The binder covers a mostly helical face of a DinB family protein from Ignavibacteria, together with the loops beside it. This surface mixes acidic and other polar side chains with aromatic and aliphatic ones. The binder is an 83-residue minibinder that meets it mainly through its second and third helices. All structures and binding outcomes here are computational predictions rather than measurements, and only experiments could confirm them.

Target sequence: MKRNESLAEEYYSTIFGDPWYGSSVKNILEVVTKNNSKVKIAPNTHSIEEILLHMWSWTEEVNSRLCGGLPKEPVMDDWPKLSDFQKLSWAELKKQFFNESKSIINTIRNFPEERLDETVGIERNAPLGTGISFASMISGLIQHNVYHAAQISLLNKCI

Starting binder sequence: SEEREKIKKEVEELIKEMEAIKDPEKKAQEFNKLRHKAMALAFAYHKKLGGDINYFFRANSPEDYEELLKVVKELYEAVKKAN

Predicted starting complex, target first:
Amino acid sequence: MKRNESLAEEYYSTIFGDPWYGSSVKNILEVVTKNNSKVKIAPNTHSIEEILLHMWSWTEEVNSRLCGGLPKEPVMDDWPKLSDFQKLSWAELKKQFFNESKSIINTIRNFPEERLDETVGIERNAPLGTGISFASMISGLIQHNVYHAAQISLLNKCI
Amino acid sequence: SEEREKIKKEVEELIKEMEAIKDPEKKAQEFNKLRHKAMALAFAYHKKLGGDINYFFRANSPEDYEELLKVVKELYEAVKKAN
């Protein structure tokens, strides 16, 4: 199996599949109600809705880079403002994230294997995720989704 | 304003780029790249000119190419009317 296909399969398993370590992101999000998605457990914490927007924002930015876009801060912001998305229901926000996830999985499946070791951007900027390989960026995004899905799962049980 | 004219020009260029692609396979291949460009311009319109972006999110899959083109044309008209 080519490296890009292996990464796409891992991405798919994380979001939509049945990963060995726990629930997929899809299954975690499906048990979150509209009302629970909006709760902040403390004043300076993010709600589940805000975490999902953050995951979508970075998925969109990484997908753009894989499609030939120049690395930049996400156009949706690192932490999207709820006022920019107020017409989208909780169901529609989940749908947007799943659509972007399907899109980036397909992008990875078609990404030239020989480019996976190329450097993203010109110089290392850890907050922006540049100066690493495309392979490392994709792996980091997979890890980012698992990281935040675990937060969402815990928050949903505490609300 | 100078920001309005810059955004207007970039949206017009995106429309031309999208209209130049006729092959259905090429449309599907380029959809994500074109959508990302359109999203960046829609957010520039919102952040710099105060425009509404909520309608942008209706063209999300490669089969929505013509819907995306319609959205970008609507953005063009909205930018033309901005102060």

Each trial modifies the reference, which is the best design so far and initially the starting one. Substituted residues always belong to the binder, and the partners they contact belong to the target.

The first trial puts asparagine in place of His36, a second-helix residue that hydrogen-bonds to the target's Glu60 and packs against Glu60, Asn63 and Ser64. The substitution is disfavored by the calculation. Asparagine bonds to the Asn63 backbone and still meets Ser64, but loses Glu60. The smaller amide probably cannot match the ring's combination of reach and packing surface.

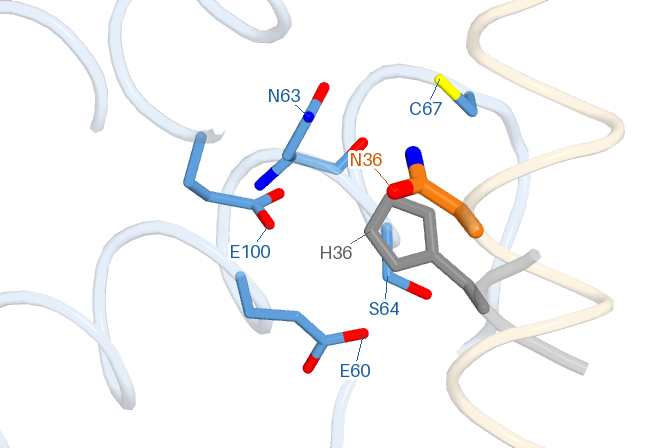
Asparagine in place of His36 near Glu60, Asn63 and Ser64, with the old side chain gray, the new one orange and target residues blue. These views use one predicted model apiece and draw its polar contacts as dashes; the text counts only contacts that most of the models share.

Trial 2 puts tryptophan in place of Phe57, on the third helix, where the ring lies against the target's Trp56, Phe85 and Leu88. Predicted affinity is essentially unchanged, and the reference stands. Tryptophan keeps these partners and hydrogen-bonds to the Asp84 backbone, while the binder's Phe43 loses Phe85. The hydrophobic patch apparently accepts either ring.

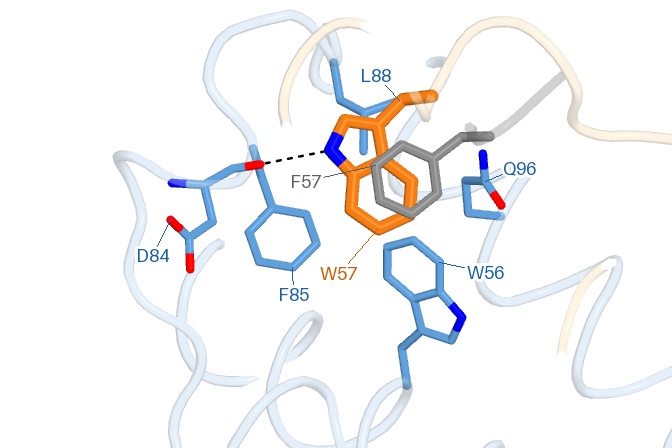
Tryptophan in place of Phe57, with the target's Trp56, Asp84, Phe85 and Leu88.

In trial 3, leucine goes in place of Ser61, a third-helix residue with no persistent target contact. This is predicted to strengthen binding, and the design becomes the reference. Leucine only grazes Asn99, so direct contact explains little of the gain.

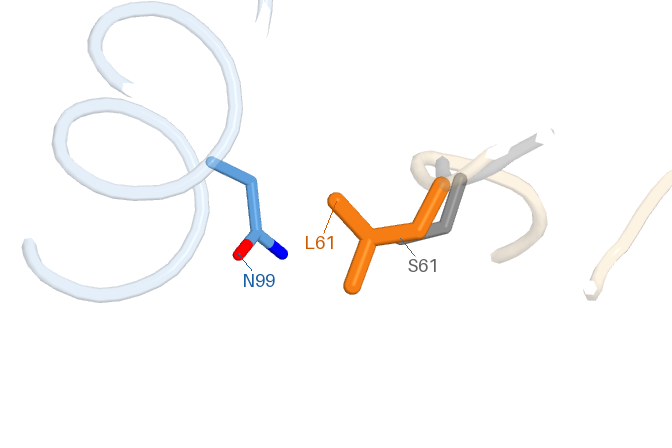
Leucine in place of Ser61, with the target's Asn99.

Trial 4 places histidine in place of Leu61, whose only partner is the lightly touched Asn99. The calculation is indifferent, and leucine stays. Histidine makes the same glancing contact, suggesting that the position need not be strictly hydrophobic.

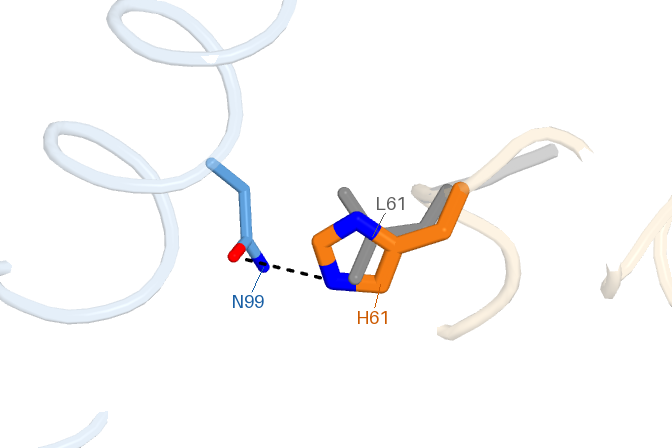
Histidine in place of Leu61, with the target's Asn99.

Trial 5 tests valine in place of Leu61, again beside Asn99. Predicted affinity holds level, leaving the reference as it is. The shorter, branched side chain brushes Gln96 and Asn99, and leucine's extra length appears dispensable.

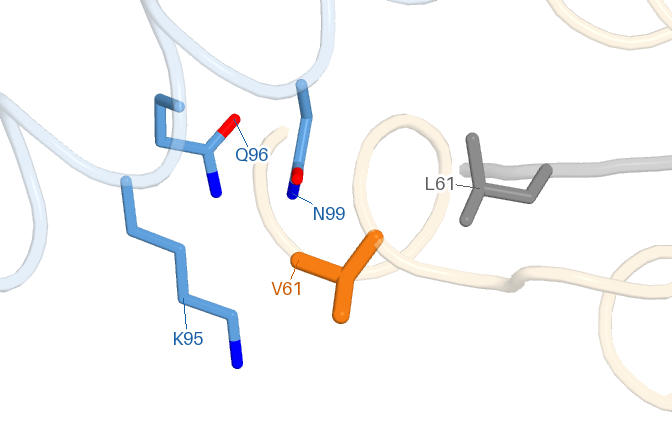
Valine in place of Leu61 near the target's Lys95, Gln96 and Asn99, with the old binder superimposed on the new pose.

Trial 6 has methionine in place of the same Leu61 at the edge of Asn99. Predicted binding is comparable, so leucine is retained. Methionine packs more fully against Asn99 to no evident benefit. These variants suggest that several side chains larger than serine serve equally well here, without a specific fit.

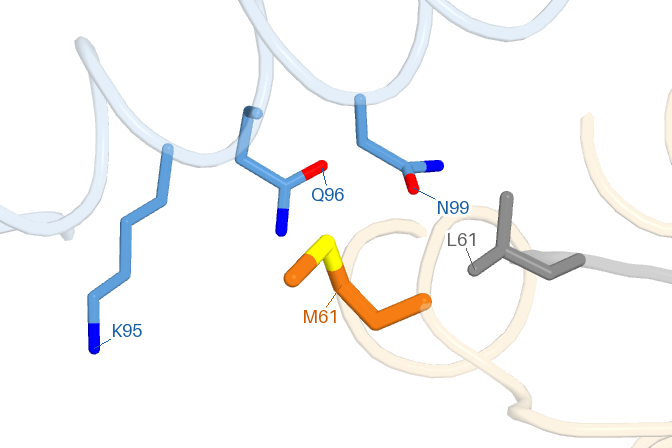
Methionine in place of Leu61 near the target's Lys95, Gln96 and Asn99, with the old binder overlaid on the new pose.

Trial 7 introduces isoleucine in place of Ala59, a third-helix residue without a steady partner on the target. Predicted affinity rises, and isoleucine is carried forward. It makes no lasting target contact either, but the binder's Lys47 now packs against Asp84, and the backbone of its Asn60 bonds to Asn99. The effect is probably indirect, perhaps through internal packing that shifts how the helices sit.

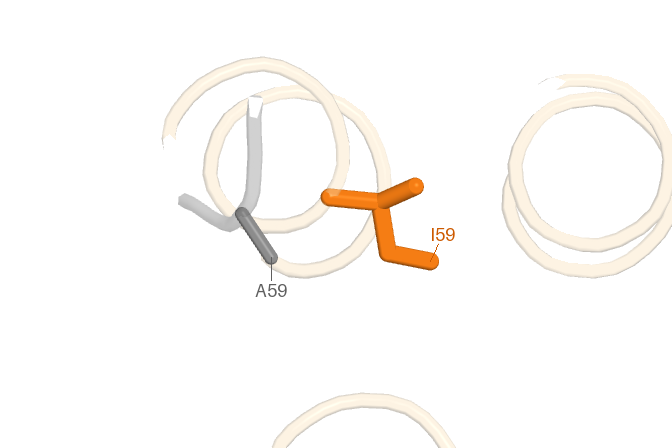
Isoleucine in place of Ala59, with no target residue near enough to be drawn.

Trial 8 combines glutamine in place of Asn32, tyrosine in place of Phe56 and alanine in place of Leu61. In the reference, Asn32 on the second helix hydrogen-bonds to Ser103 and Thr107, Phe56 on the third rests against Trp56 and Met76, and Leu61 now packs against Lys95. The combination is predicted to weaken binding and is dropped. Glutamine keeps Ser103 but not Thr107, tyrosine preserves the ring's contacts, and alanine merely skims Asn99. The lost hydrogen bond and the reduced bulk at position 61 are both plausible causes, which this trial cannot separate.

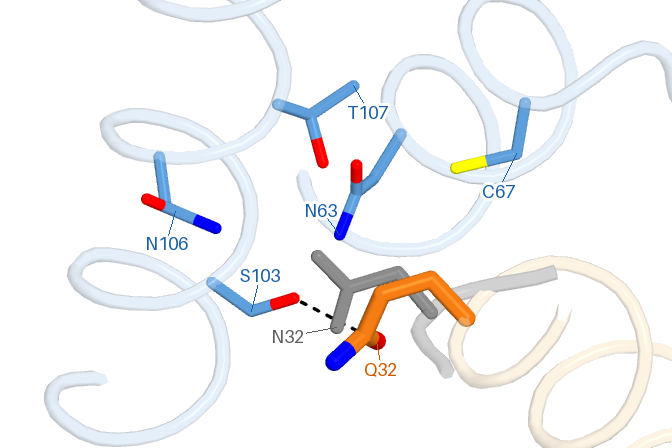
Glutamine in place of Asn32, with the target's Asn63, Cys67, Ser103 and Thr107.

Trial 9 sets phenylalanine in place of His46, a second-helix residue hydrogen-bonded to Asp84. The calculation shows no clear preference, and histidine remains. Phenylalanine packs against Asp84, and the binder's Ile53 gains contact with Phe85, so packing may offset the lost bond.

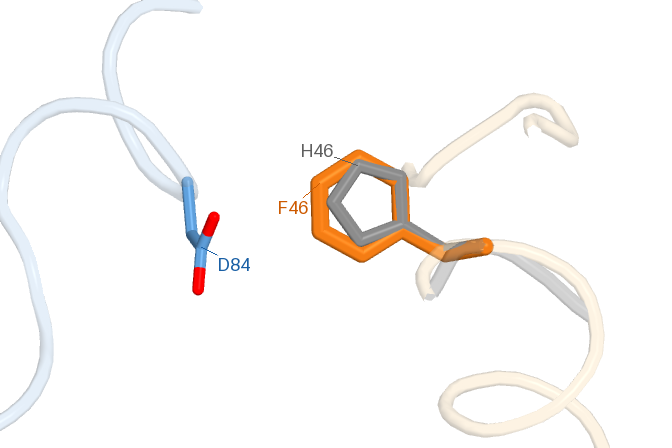
Phenylalanine in place of His46, with the target's Asp84.

Trial 10 uses arginine in place of the neighboring Lys47, which at this stage packs against Asp84 and forms a salt bridge with it. Predicted affinity stays about the same, and lysine is kept. Arginine bridges to both Asp77 and Asp84 but also approaches the target's Lys81, where repulsion may cancel the added attraction.

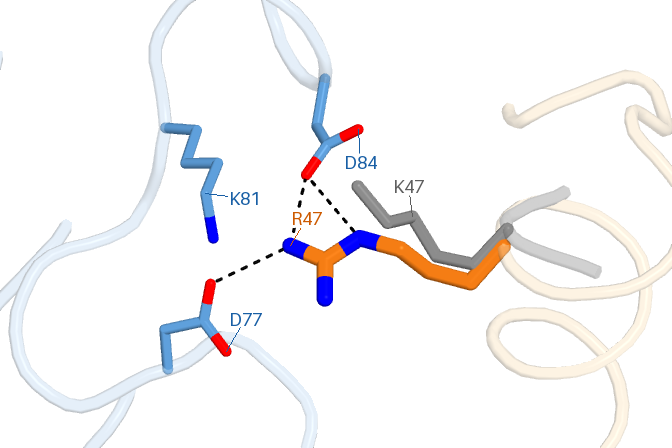
Arginine in place of Lys47, with the target's Asp77, Lys81 and Asp84.

Trial 11 brings together phenylalanine in place of Leu34, methionine in place of Phe43 and aspartate in place of Glu66. Phe43, on the second helix, packs against Val75 and Phe85, whereas Leu34 on that helix and Glu66 on the fourth have no regular target contact. The set is favored by the calculation, and all three substitutions enter the reference. Methionine retains only Val75, and the other two residues still lack partners. The binder's Lys47 leaves Asp84, regaining the Asp77 salt bridge and Val75 backbone bond of the starting design. That rearrangement may help, but no single substitution can be credited.

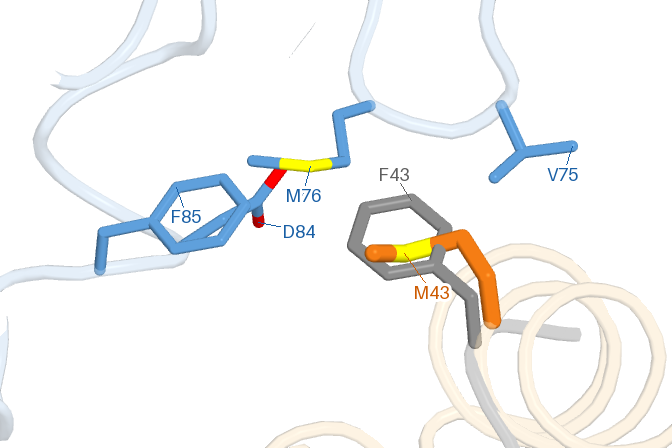
Methionine in place of Phe43, with the target's Val75, Met76, Asp84 and Phe85.

In trial 12, leucine stands in place of Asn32, the hydrogen-bonding partner of Ser103 and Thr107. Predicted affinity falls sharply, and asparagine is kept. Leucine packs against Cys67 but cannot bond to either hydroxyl, and the salt bridge from the binder's Arg35 to Glu100 also disappears. Because the two side chains are similar in size, the loss probably reflects the missing amide, which may anchor the surrounding polar network.

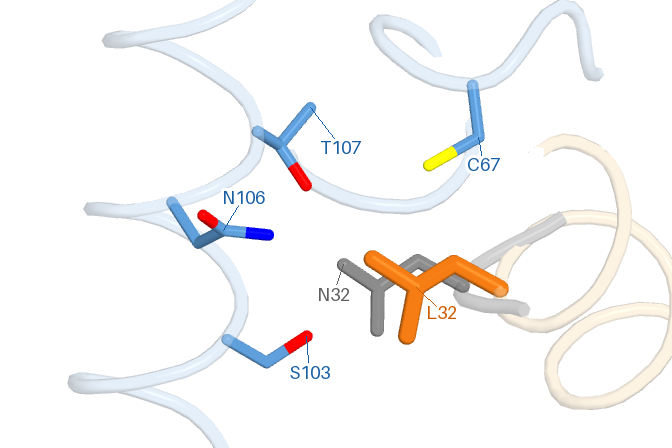
Leucine in place of Asn32, with the target's Cys67, Ser103, Asn106 and Thr107.

Trial 13 puts phenylalanine in place of Met39, which packs against Glu60 from the second helix. The calculation disfavors it, so methionine stays. The ring reaches Trp56, Val75 and Met76 as well as Glu60, but the binder's Phe57 loses its contact with Trp56. A rigid ring may crowd this site, gaining contacts at a neighbor's expense.

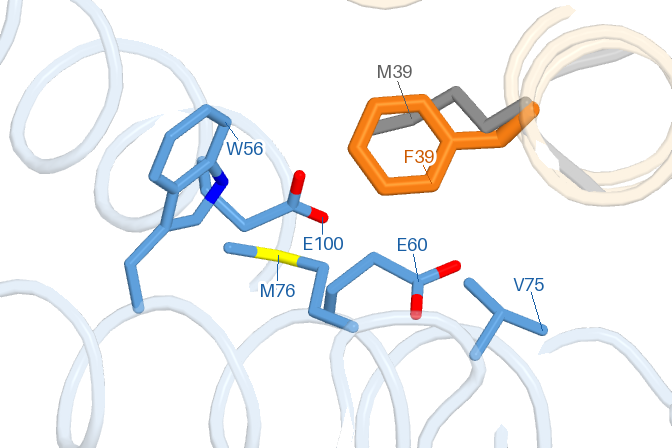
Phenylalanine in place of Met39, with the target's Trp56, Glu60, Val75 and Met76.

Trial 14 has methionine in place of Asn32, valine in place of Ala40 and glycine in place of His46, all on the second helix. Asn32 bonds to Ser103 and Thr107, Ala40 grazes Val75, and His46 bonds to Asp84. Together the substitutions are predicted to weaken binding greatly, and none is retained. Methionine meets Cys67, valine packs against Val75, and glycine loses Asp84. The binder's Arg35 and His36 also give up bonds to Ser103 and Asn63, respectively. The pattern at position 32 resembles that of leucine, although glycine, which tends to destabilize helices, may contribute.

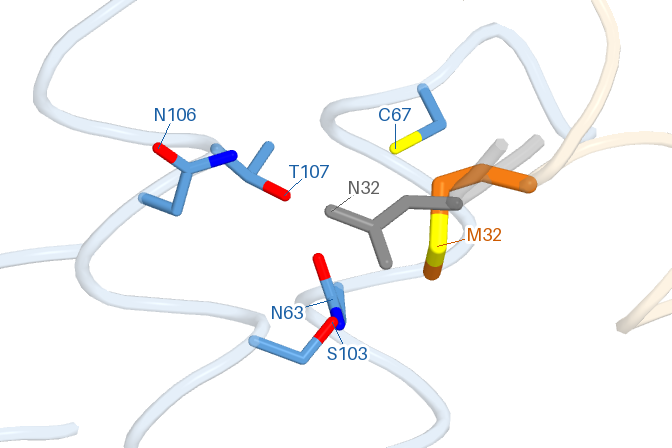
Methionine in place of Asn32, with the target's Asn63, Cys67, Ser103 and Thr107.

Trial 15 combines serine in place of Asn32, leucine in place of Met43 and isoleucine in place of Phe56. The outgoing residues contact, in turn, Ser103 and Thr107, Val75, and Trp56 and Met76. Predicted affinity falls steeply, and the reference is unchanged. Serine, though polar, seems too short to bond to Ser103 or Thr107. Leucine adds contact with Met76, while isoleucine loses Met76 and scarcely reaches Trp56. The losses at positions 32 and 56 could each contribute.

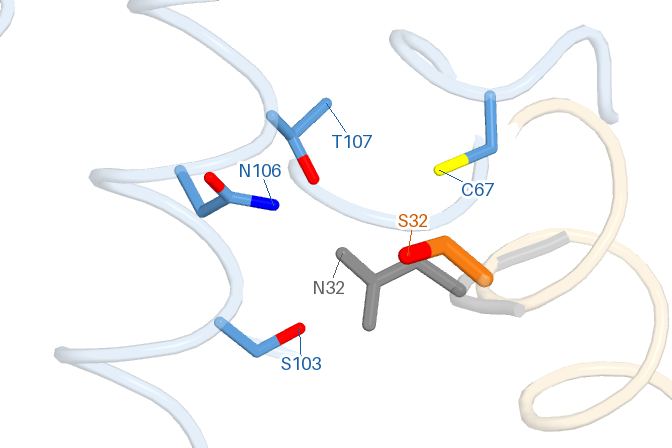
Serine in place of Asn32, with the target's Cys67, Ser103, Asn106 and Thr107.

Trial 16 puts serine in place of Asn60, a third-helix residue that packs against Gln96, bonds to its side chain and backbone, and reaches Asn99 through its own backbone. The calculation rates the two about equally, and asparagine remains. Serine keeps the bonds to the Gln96 side chain and Asn99, and the binder's Leu61 now packs against both, possibly compensating for contacts lost here and elsewhere.

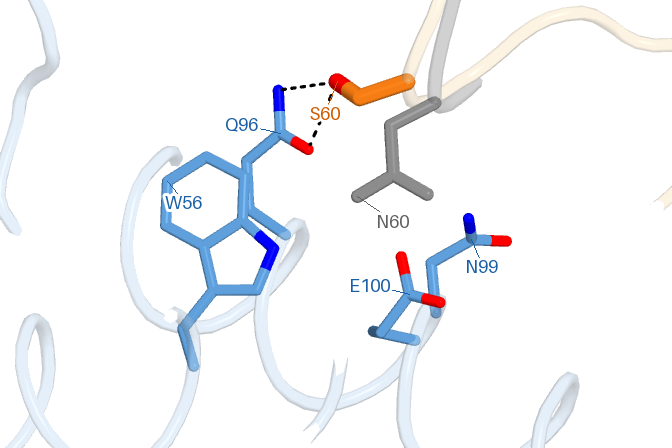
Serine in place of Asn60, with the target's Trp56, Gln96, Asn99 and Glu100.

The best design overall is that of trial 11, which carries Phe34, Met43, Ile59, Leu61 and Asp66. The calculation strongly favors it over the start and models its interface with confidence.

Final binder sequence: SEEREKIKKEVEELIKEMEAIKDPEKKAQEFNKFRHKAMALAMAYHKKLGGDINYFFRINLPEDYDELLKVVKELYEAVKKAN

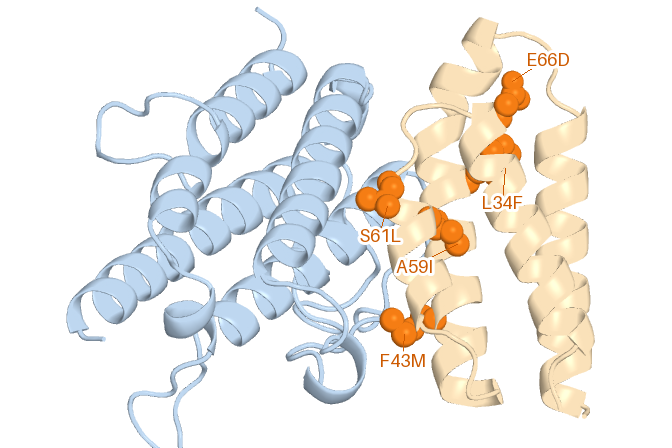
The final complex, with the target pale blue, the binder pale orange and side chains that differ from the start shown as orange spheres.

Against this target, the predictions favor a precise polar network on the binder's second helix: asparagine at 32 for the target's Ser103 and Thr107, histidine at 36 for Glu60 and Asn63, and arginine at 35, never itself varied, for Glu100. Further along, they favor flexible methionine at 39 and accommodate it at 43, against Val75. A ring at 46 and a positive charge at 47 suit the target's acidic Asp77 and Asp84.

On the third helix, the favored design sets aromatic rings at 56 and 57 against the target's Trp56, Met76, Phe85 and Leu88, with a small polar side chain at 60 facing Gln96. Bulk beyond alanine at 59 and serine at 61 improves predicted binding despite little direct contact. The calculations argue against asparagine at 36, phenylalanine at 39 and, above all, replacing Asn32. Every design lacking that residue is disfavored, although only the leucine variant tests the position alone.